The target was a bacterial acyl-CoA thioesterase: MTTPAMAESHTFRHAVPIQIRFNDIDMMGHINNAKIQEYFDIGRVHYFMNLFGELFDGELALVIASNKTDFFYPVLFAHSVEVRTTIYHFGNKSLKMLQQICLVGDGSVVSSCDSVLVCFRKDTKETASIPAEWKETVEKFEGR

The starting nanobody, numbered sequentially along its chain, was: EVQLVESGGGLVQAGGSLRLSCVASGISIERNSMAWYRQPPGNERDWVATIMIRITFYADSVKGRFTVSRDNAKNTLYLQMNSLEPEDTATYYCWDSVNKIWGQGTLVTVSS

Computed backbone of the complex, before any changes:
């Protein structure tokens, strides 16, 4: 049994529905792990689009510095799934993001991704401080 | 006690319009990812629409005809359905992704 203590300690306010395509299915009838990673990418992009629309400009970038993806259960074509995303920690130049892929209906967690994103200036390629307004936007959205 | 209660279903002729409501009690749905699903007779529940703060998503089959919206003062999620087709006949459910709960559903029947 996967211990869900970390997942249960976080509230997810953001969820993106994923339309599974038959091309996502491997020969075993399961969504392959590379596609699971793409689903996490989709959730992450939409999290930022939902919160940072006009605030998210082209001078700064957030890039994944590391992630850990766990695969608990296979996902089948017949499943309805959503990607849940939350930012749970801010450092000066980095943030930590937790994501889950869940079955719609019973809420079973089938995969999770814990990641560290680092803020960079595009022109200098140097790390940069996360703008205070980005942190404030996330904290207001998450209710922290 | 958290509840989602749908209403506004009924019989409507093809080409008609209908507005569904989903009233939440025991929780605030402000800022939550909320969705509408539908279950055609004898079939599985299919995703219809999702609303977030800045973004809405629609299934291809309903794009341009359906609009999801939310009234935070009334703690209510809406689905405006225009240009209804017989294929839209289903029981419509609201889904709260945060609390992982369903409403009880409201039946929409579209006659030719």

All structures and mutation effects were inferred from computed predictions, not measured.

The first candidate combined I53->V in the nanobody's CDR2 with S97->T in CDR3, and was predicted to bind more weakly than its parent, the starting design. I53 had rested against target F141, while S97 had hydrogen-bonded to target E82 and, through its backbone, R84. The candidate could not be placed reliably, so the cause stayed unclear.

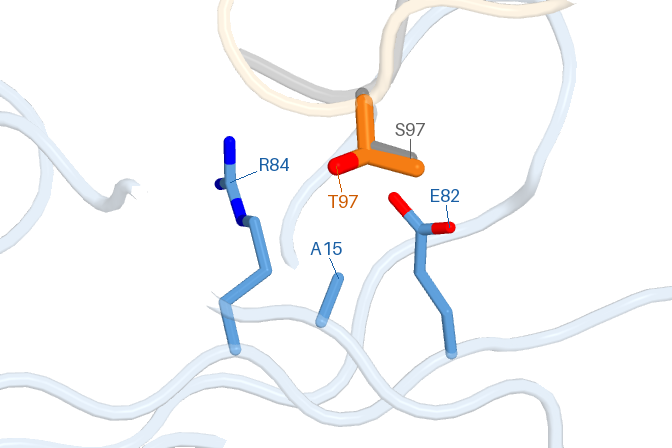
S97->T beside target A15, E82 and R84, with the old side chain gray, the new one orange and the target blue. Dashes in these pictures mark polar contacts in a single prediction; the text counts only contacts that most of the models share.

Pairing R31->N in CDR1 with I53->P weakened predicted binding. R31 had lain against target F141 and bonded to its backbone, whereas the shorter asparagine hardly reached it. Proline, which has no backbone NH, lost position 53's hydrogen bond to target N50. Binder S33 and M52 also lost contacts, suggesting a disturbance across both loops.

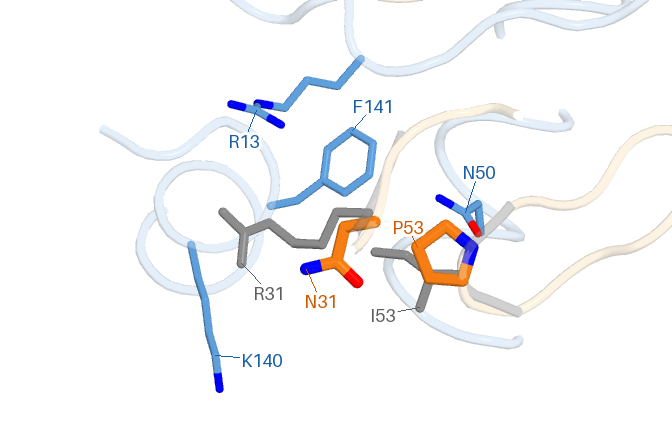
R31->N and I53->P with target R13, N50, K140 and F141.

With I55->L in CDR2, the nanobody was predicted to bind more tightly. Isoleucine had touched M49 and N50 on a target helix, and leucine kept both while also reaching H46. Moving the side chain's branch outward probably fitted this surface better, even though binder N32 lost its hydrogen bond to target R13. This candidate became the parent.

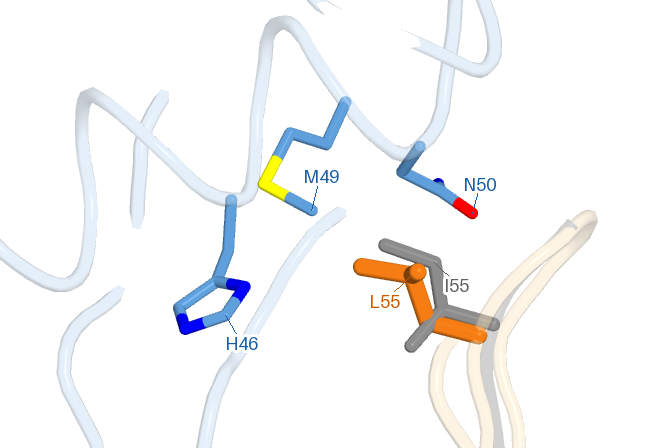
I55->L with target H46, M49 and N50.

Next came L55->F and Y58->F, both in CDR2, and predicted binding was far weaker. No dependable complex emerged. A rigid ring may have been too large for leucine's place against target H46, M49 and N50. Y58 had only grazed target Q19, but its share in the loss could not be separated.

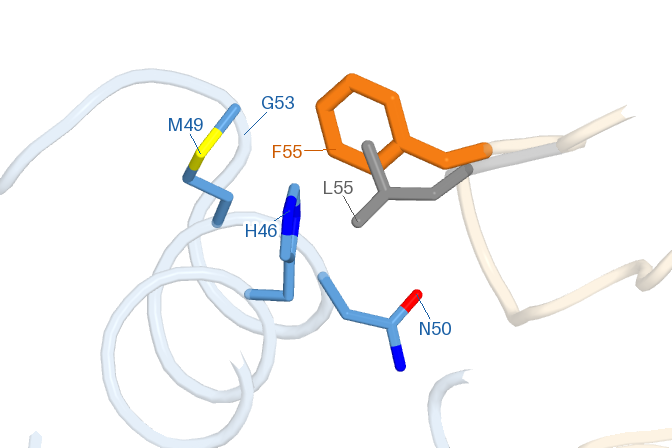
L55->F laid onto the parent's pose, with target H46, M49, N50 and G53.

A candidate carrying I53->V and, in CDR3, V98->A was predicted to bind more tightly. Valine preserved position 53's contact with target F141 and its backbone bond to N50, while alanine largely withdrew from target F12 and R13. Elsewhere, binder N32 regained its bond to target R13, and binder W95 lost touch with target G105. These shifts did not clearly explain the gain, though valine's acceptance here cast suspicion on S97->T in the first candidate. Both mutations were carried forward.

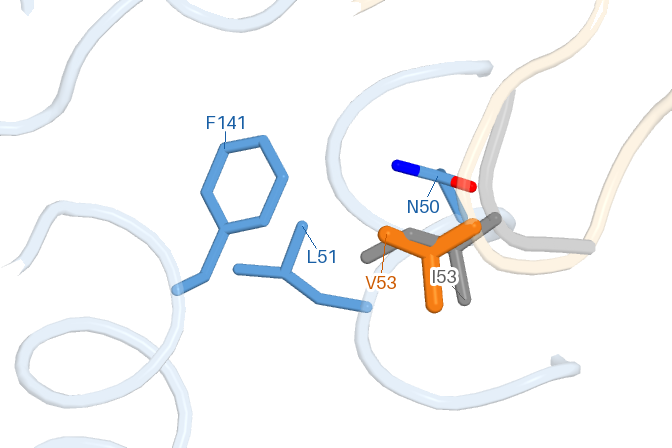
I53->V with target N50, L51 and F141.

S33->L in CDR1 together with R54->V in CDR2 made predicted binding far weaker. S33 had sat closely along target R13, H14 and A15, making hydrogen bonds to their main chain. R54 had stretched across target N50 to G53, bonding to the backbone of N50 and L51. Neither new side chain could form hydrogen bonds, which may be why no convincing arrangement was found.

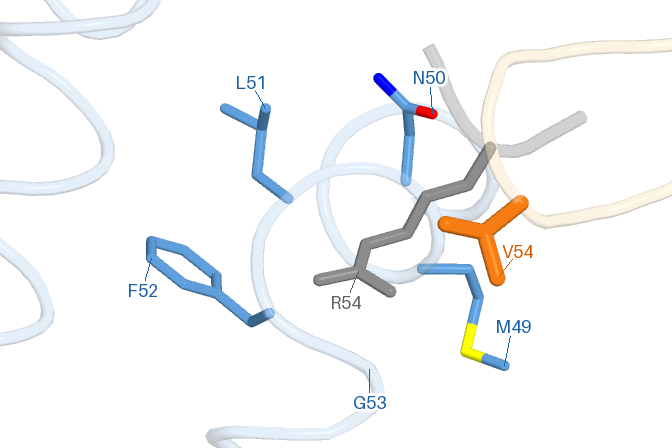
R54->V with target M49, N50, L51, F52 and G53.

The combination of N32->H in CDR1 and K100->E in CDR3 was predicted to bind far more weakly. Histidine leaned on target R13 without asparagine's hydrogen bond. Glutamate replaced a positive charge near target R84 with a salt bridge to it. That would ordinarily look attractive, so the contacts left the size of the loss unexplained.

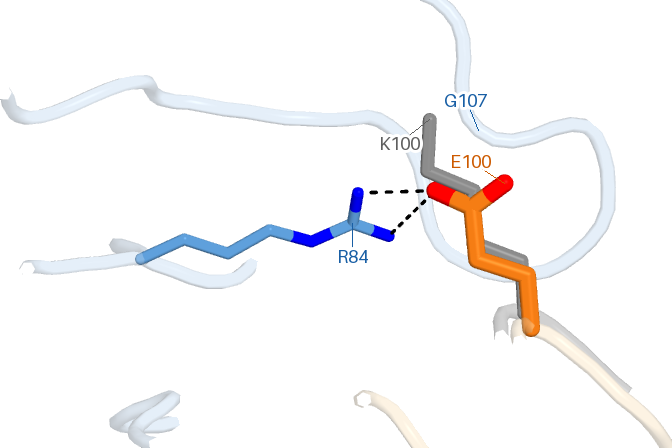
K100->E with target R84 and G107.

On its own, M34->I in CDR1 gave far weaker predicted binding. Neither residue made a consistent contact with the target. This position usually points into a nanobody's core, so the branched isoleucine may have shifted the loop that presented neighboring S33.

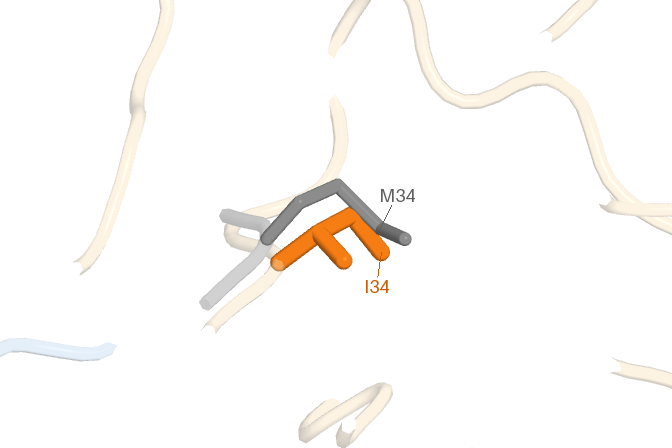
M34->I, with no target residue near enough to draw.

When R31->L was joined by S33->M, the nanobody was expected to bind far more weakly. In the parent, R31 had bonded to the backbone of target K140 and F141, and S33 to that of R13 and A15. The candidate had no trustworthy pose. Hydrophobic replacements plausibly left those backbone groups without partners, and methionine may also have crowded the target strand.

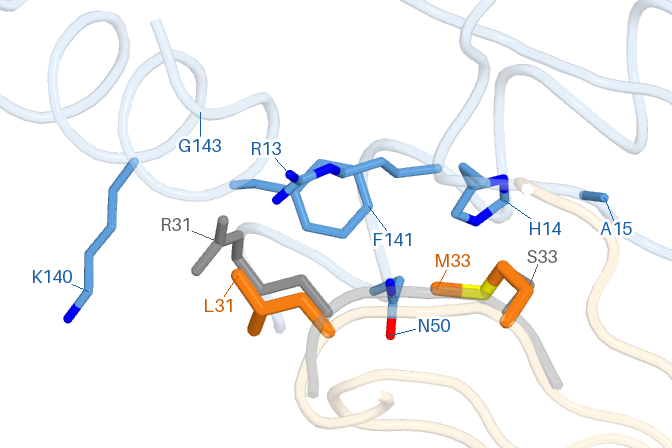
S33->M and R31->L with target R13, H14, A15, N50, K140, F141 and G143.

For N32->F with R54->L, the prediction was far weaker binding. The mutations removed the side chains that had bonded to target R13 and to the backbone of target N50 and L51, and the new interface could not be modelled with confidence. Arginine suits the exposed carbonyls at a helix end, which leucine probably could not satisfy.

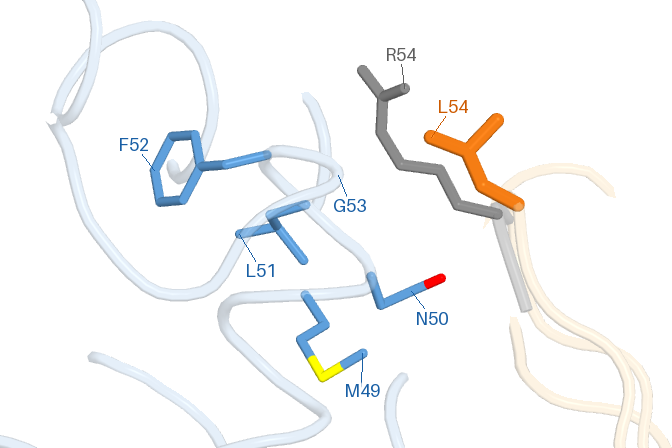
R54->L laid onto the parent's pose, with target M49, N50, L51, F52 and G53.

N32->W alone was predicted to bind more weakly. Tryptophan lay against target R13 in place of the hydrogen bond, and binder R31 lost its bond to the backbone of target F141. The bulky ring may have displaced its neighbor.

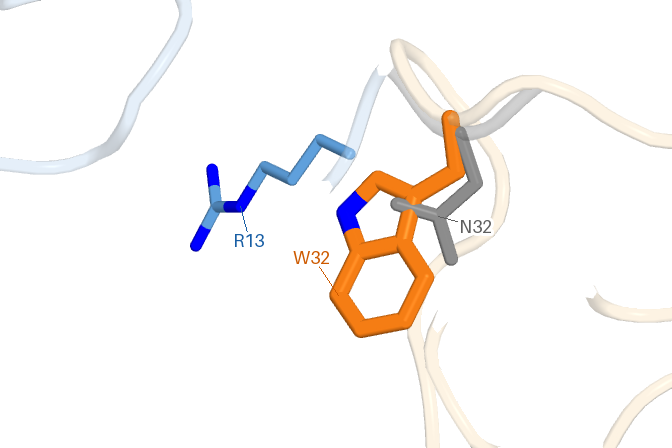
N32->W with target R13.

Another candidate coupled S33->F with W95->M in CDR3, and its computed binding was far weaker. W95 had bonded to target E82 and covered V104, a double role that methionine was unlikely to fill. Phenylalanine probably lacked room where serine had nestled against target H14 and A15. Without a reliable structure, either explanation remained possible.

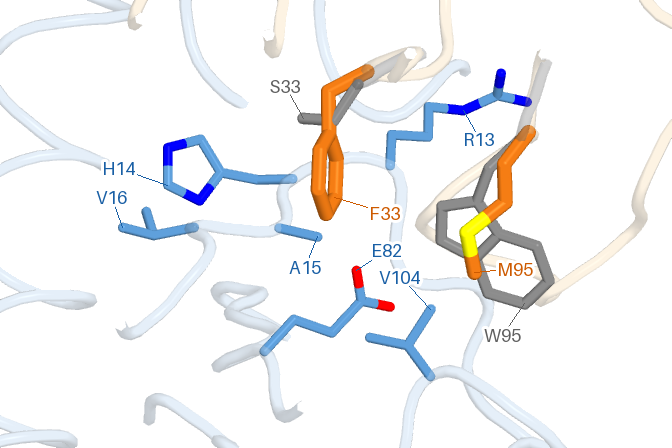
S33->F and W95->M laid onto the parent's pose, with target R13, H14, A15, V16, E82 and V104.

The single mutation R54->Y was predicted to make the nanobody bind far more weakly. Where arginine had bonded to the backbone of target N50 and L51, tyrosine yielded no settled complex. This isolated position 54, and suggested that the helix end favored arginine's flexible reach, positive charge and multiple hydrogen-bond donors.

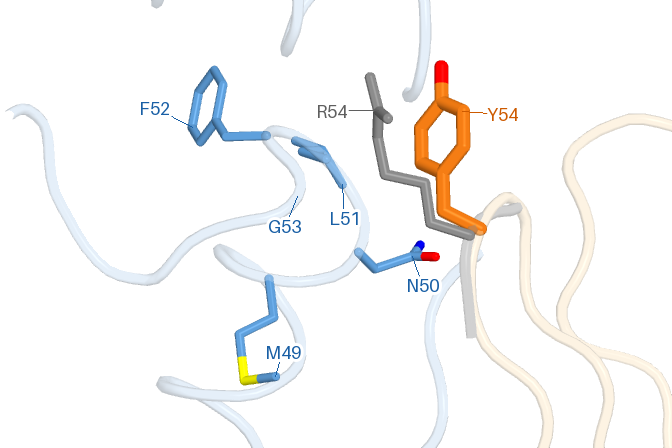
R54->Y laid onto the parent's pose, with target M49, N50, L51, F52 and G53.

After S97->W, predicted binding fell steeply. Serine had offered a small hydroxyl to E82 on a target strand. Tryptophan probably could not fit the same space, although the modelled complex was too uncertain to show this.

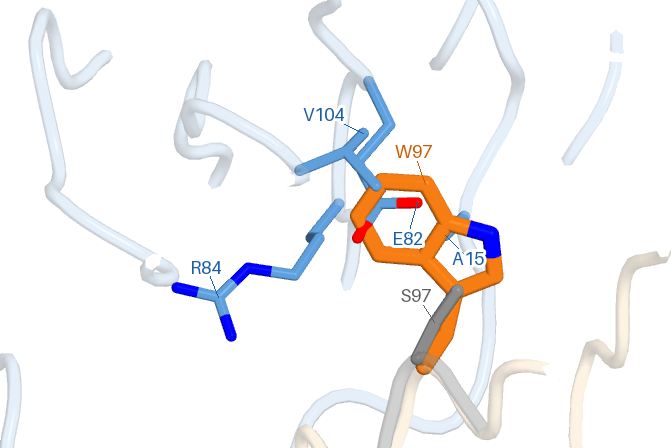
S97->W laid onto the parent's pose, with target A15, E82, R84 and V104.

N32->L left predicted binding about unchanged. Leucine traded the hydrogen bond to target R13 for packing against it, and binder F57 gained contact with target V16. The bond therefore seemed replaceable, and tryptophan's earlier cost more likely came from size or shape. The parent kept its asparagine.

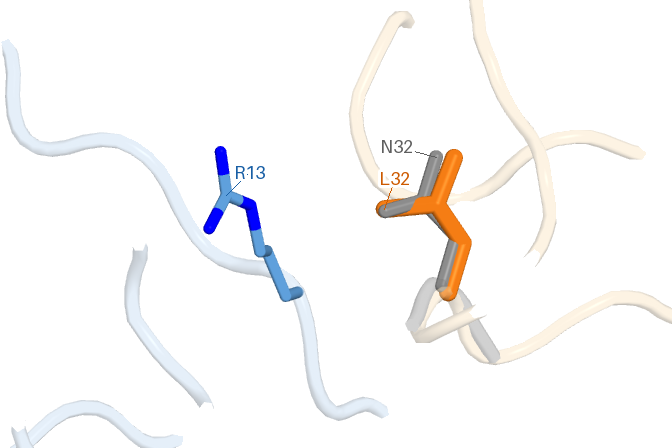
N32->L with target R13.

With R31->W and L55->N, the candidate was expected to bind more weakly. Tryptophan touched target R13, K140 and F141 but made none of arginine's hydrogen bonds. Asparagine lost target H46 and only brushed M49 and N50, and binder N32 lost its bond to target R13. Either mutation could have been responsible.

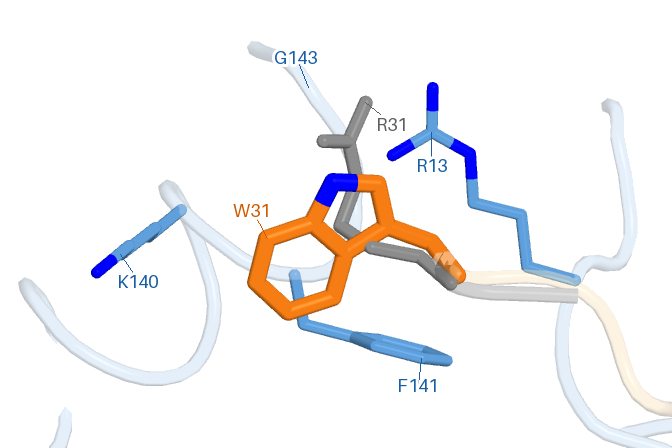
R31->W with target R13, K140, F141 and G143.

E30->D in CDR1 and F57->L in CDR2 together led to tighter predicted binding. E30 had made no lasting contact, and aspartate merely skimmed target R13. Leucine rested on target H46 as phenylalanine had, while binder R54 lost contact with target F52. Nothing in these contacts accounted for the improvement or singled out one mutation. Both passed into the new parent.

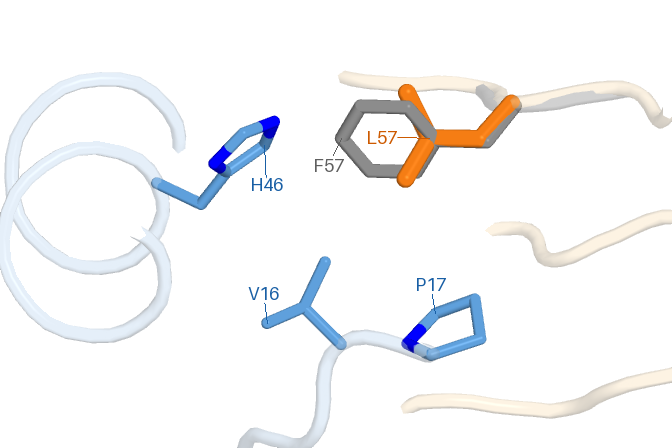
F57->L with target V16, P17 and H46.

The candidate with T50->R in CDR2 and K100->L was predicted to bind far more weakly. Arginine kept threonine's contact with target P17, reached A15 and formed a salt bridge with E82. Leucine, however, gave up lysine's bond to the backbone of target G107, and binder M52 lost contact with target N50. Those losses, or crowding by arginine, may have outweighed the new charge pair.

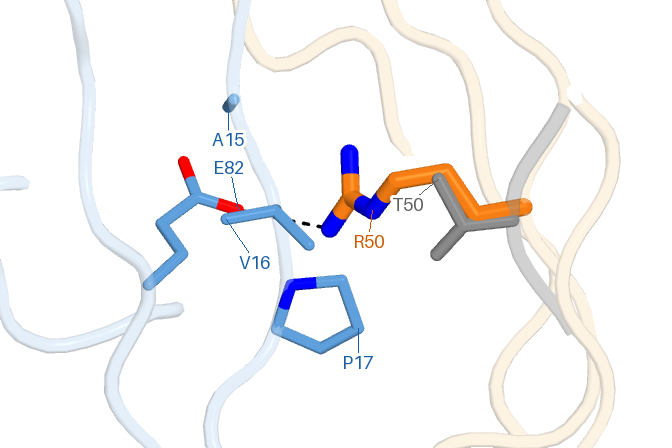
T50->R with target A15, V16, P17 and E82.

The best design overall carried E30->D, I53->V, I55->L, F57->L and V98->A. It had a confidently modelled interface and was predicted to bind far more tightly than the starting nanobody.

Its sequence was: EVQLVESGGGLVQAGGSLRLSCVASGISIDRNSMAWYRQPPGNERDWVATIMVRLTLYADSVKGRFTVSRDNAKNTLYLQMNSLEPEDTATYYCWDSANKIWGQGTLVTVSS

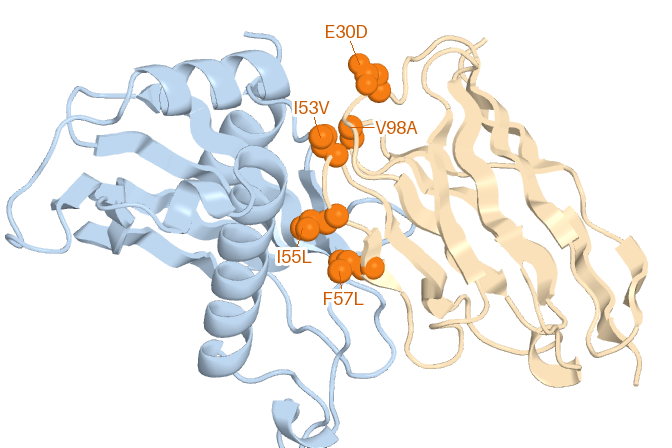
The whole final complex, with the target pale blue, the binder pale orange and the side chains that differ from the start as orange spheres.

Against this target, the predictions favored a binder that hydrogen-bonded to exposed backbone and packed moderately sized hydrophobic side chains nearby. In CDR1, that meant a small serine at 33 along target R13 to A15 and arginine at 31 reaching target F141, although both were changed only in pairs. Position 32 accepted asparagine or leucine, and methionine at 34 was best retained despite having no steady contact.

In CDR2, the clearest preferences were arginine at 54 for the target's helix end and leucine at 55 for target H46, M49 and N50, with valine at 53 and leucine at 57 fitting alongside. In CDR3, the favored design kept W95 and a small S97 bonded to target E82, and K100 bonded to the backbone of target G107.

The predictions argued against aromatic bulk at binder positions 32, 54 and 97, and probably against larger side chains at 33. They also gave no reward for salt bridges gained at the cost of existing hydrogen bonds, since both candidates that made that trade were predicted to bind far more weakly.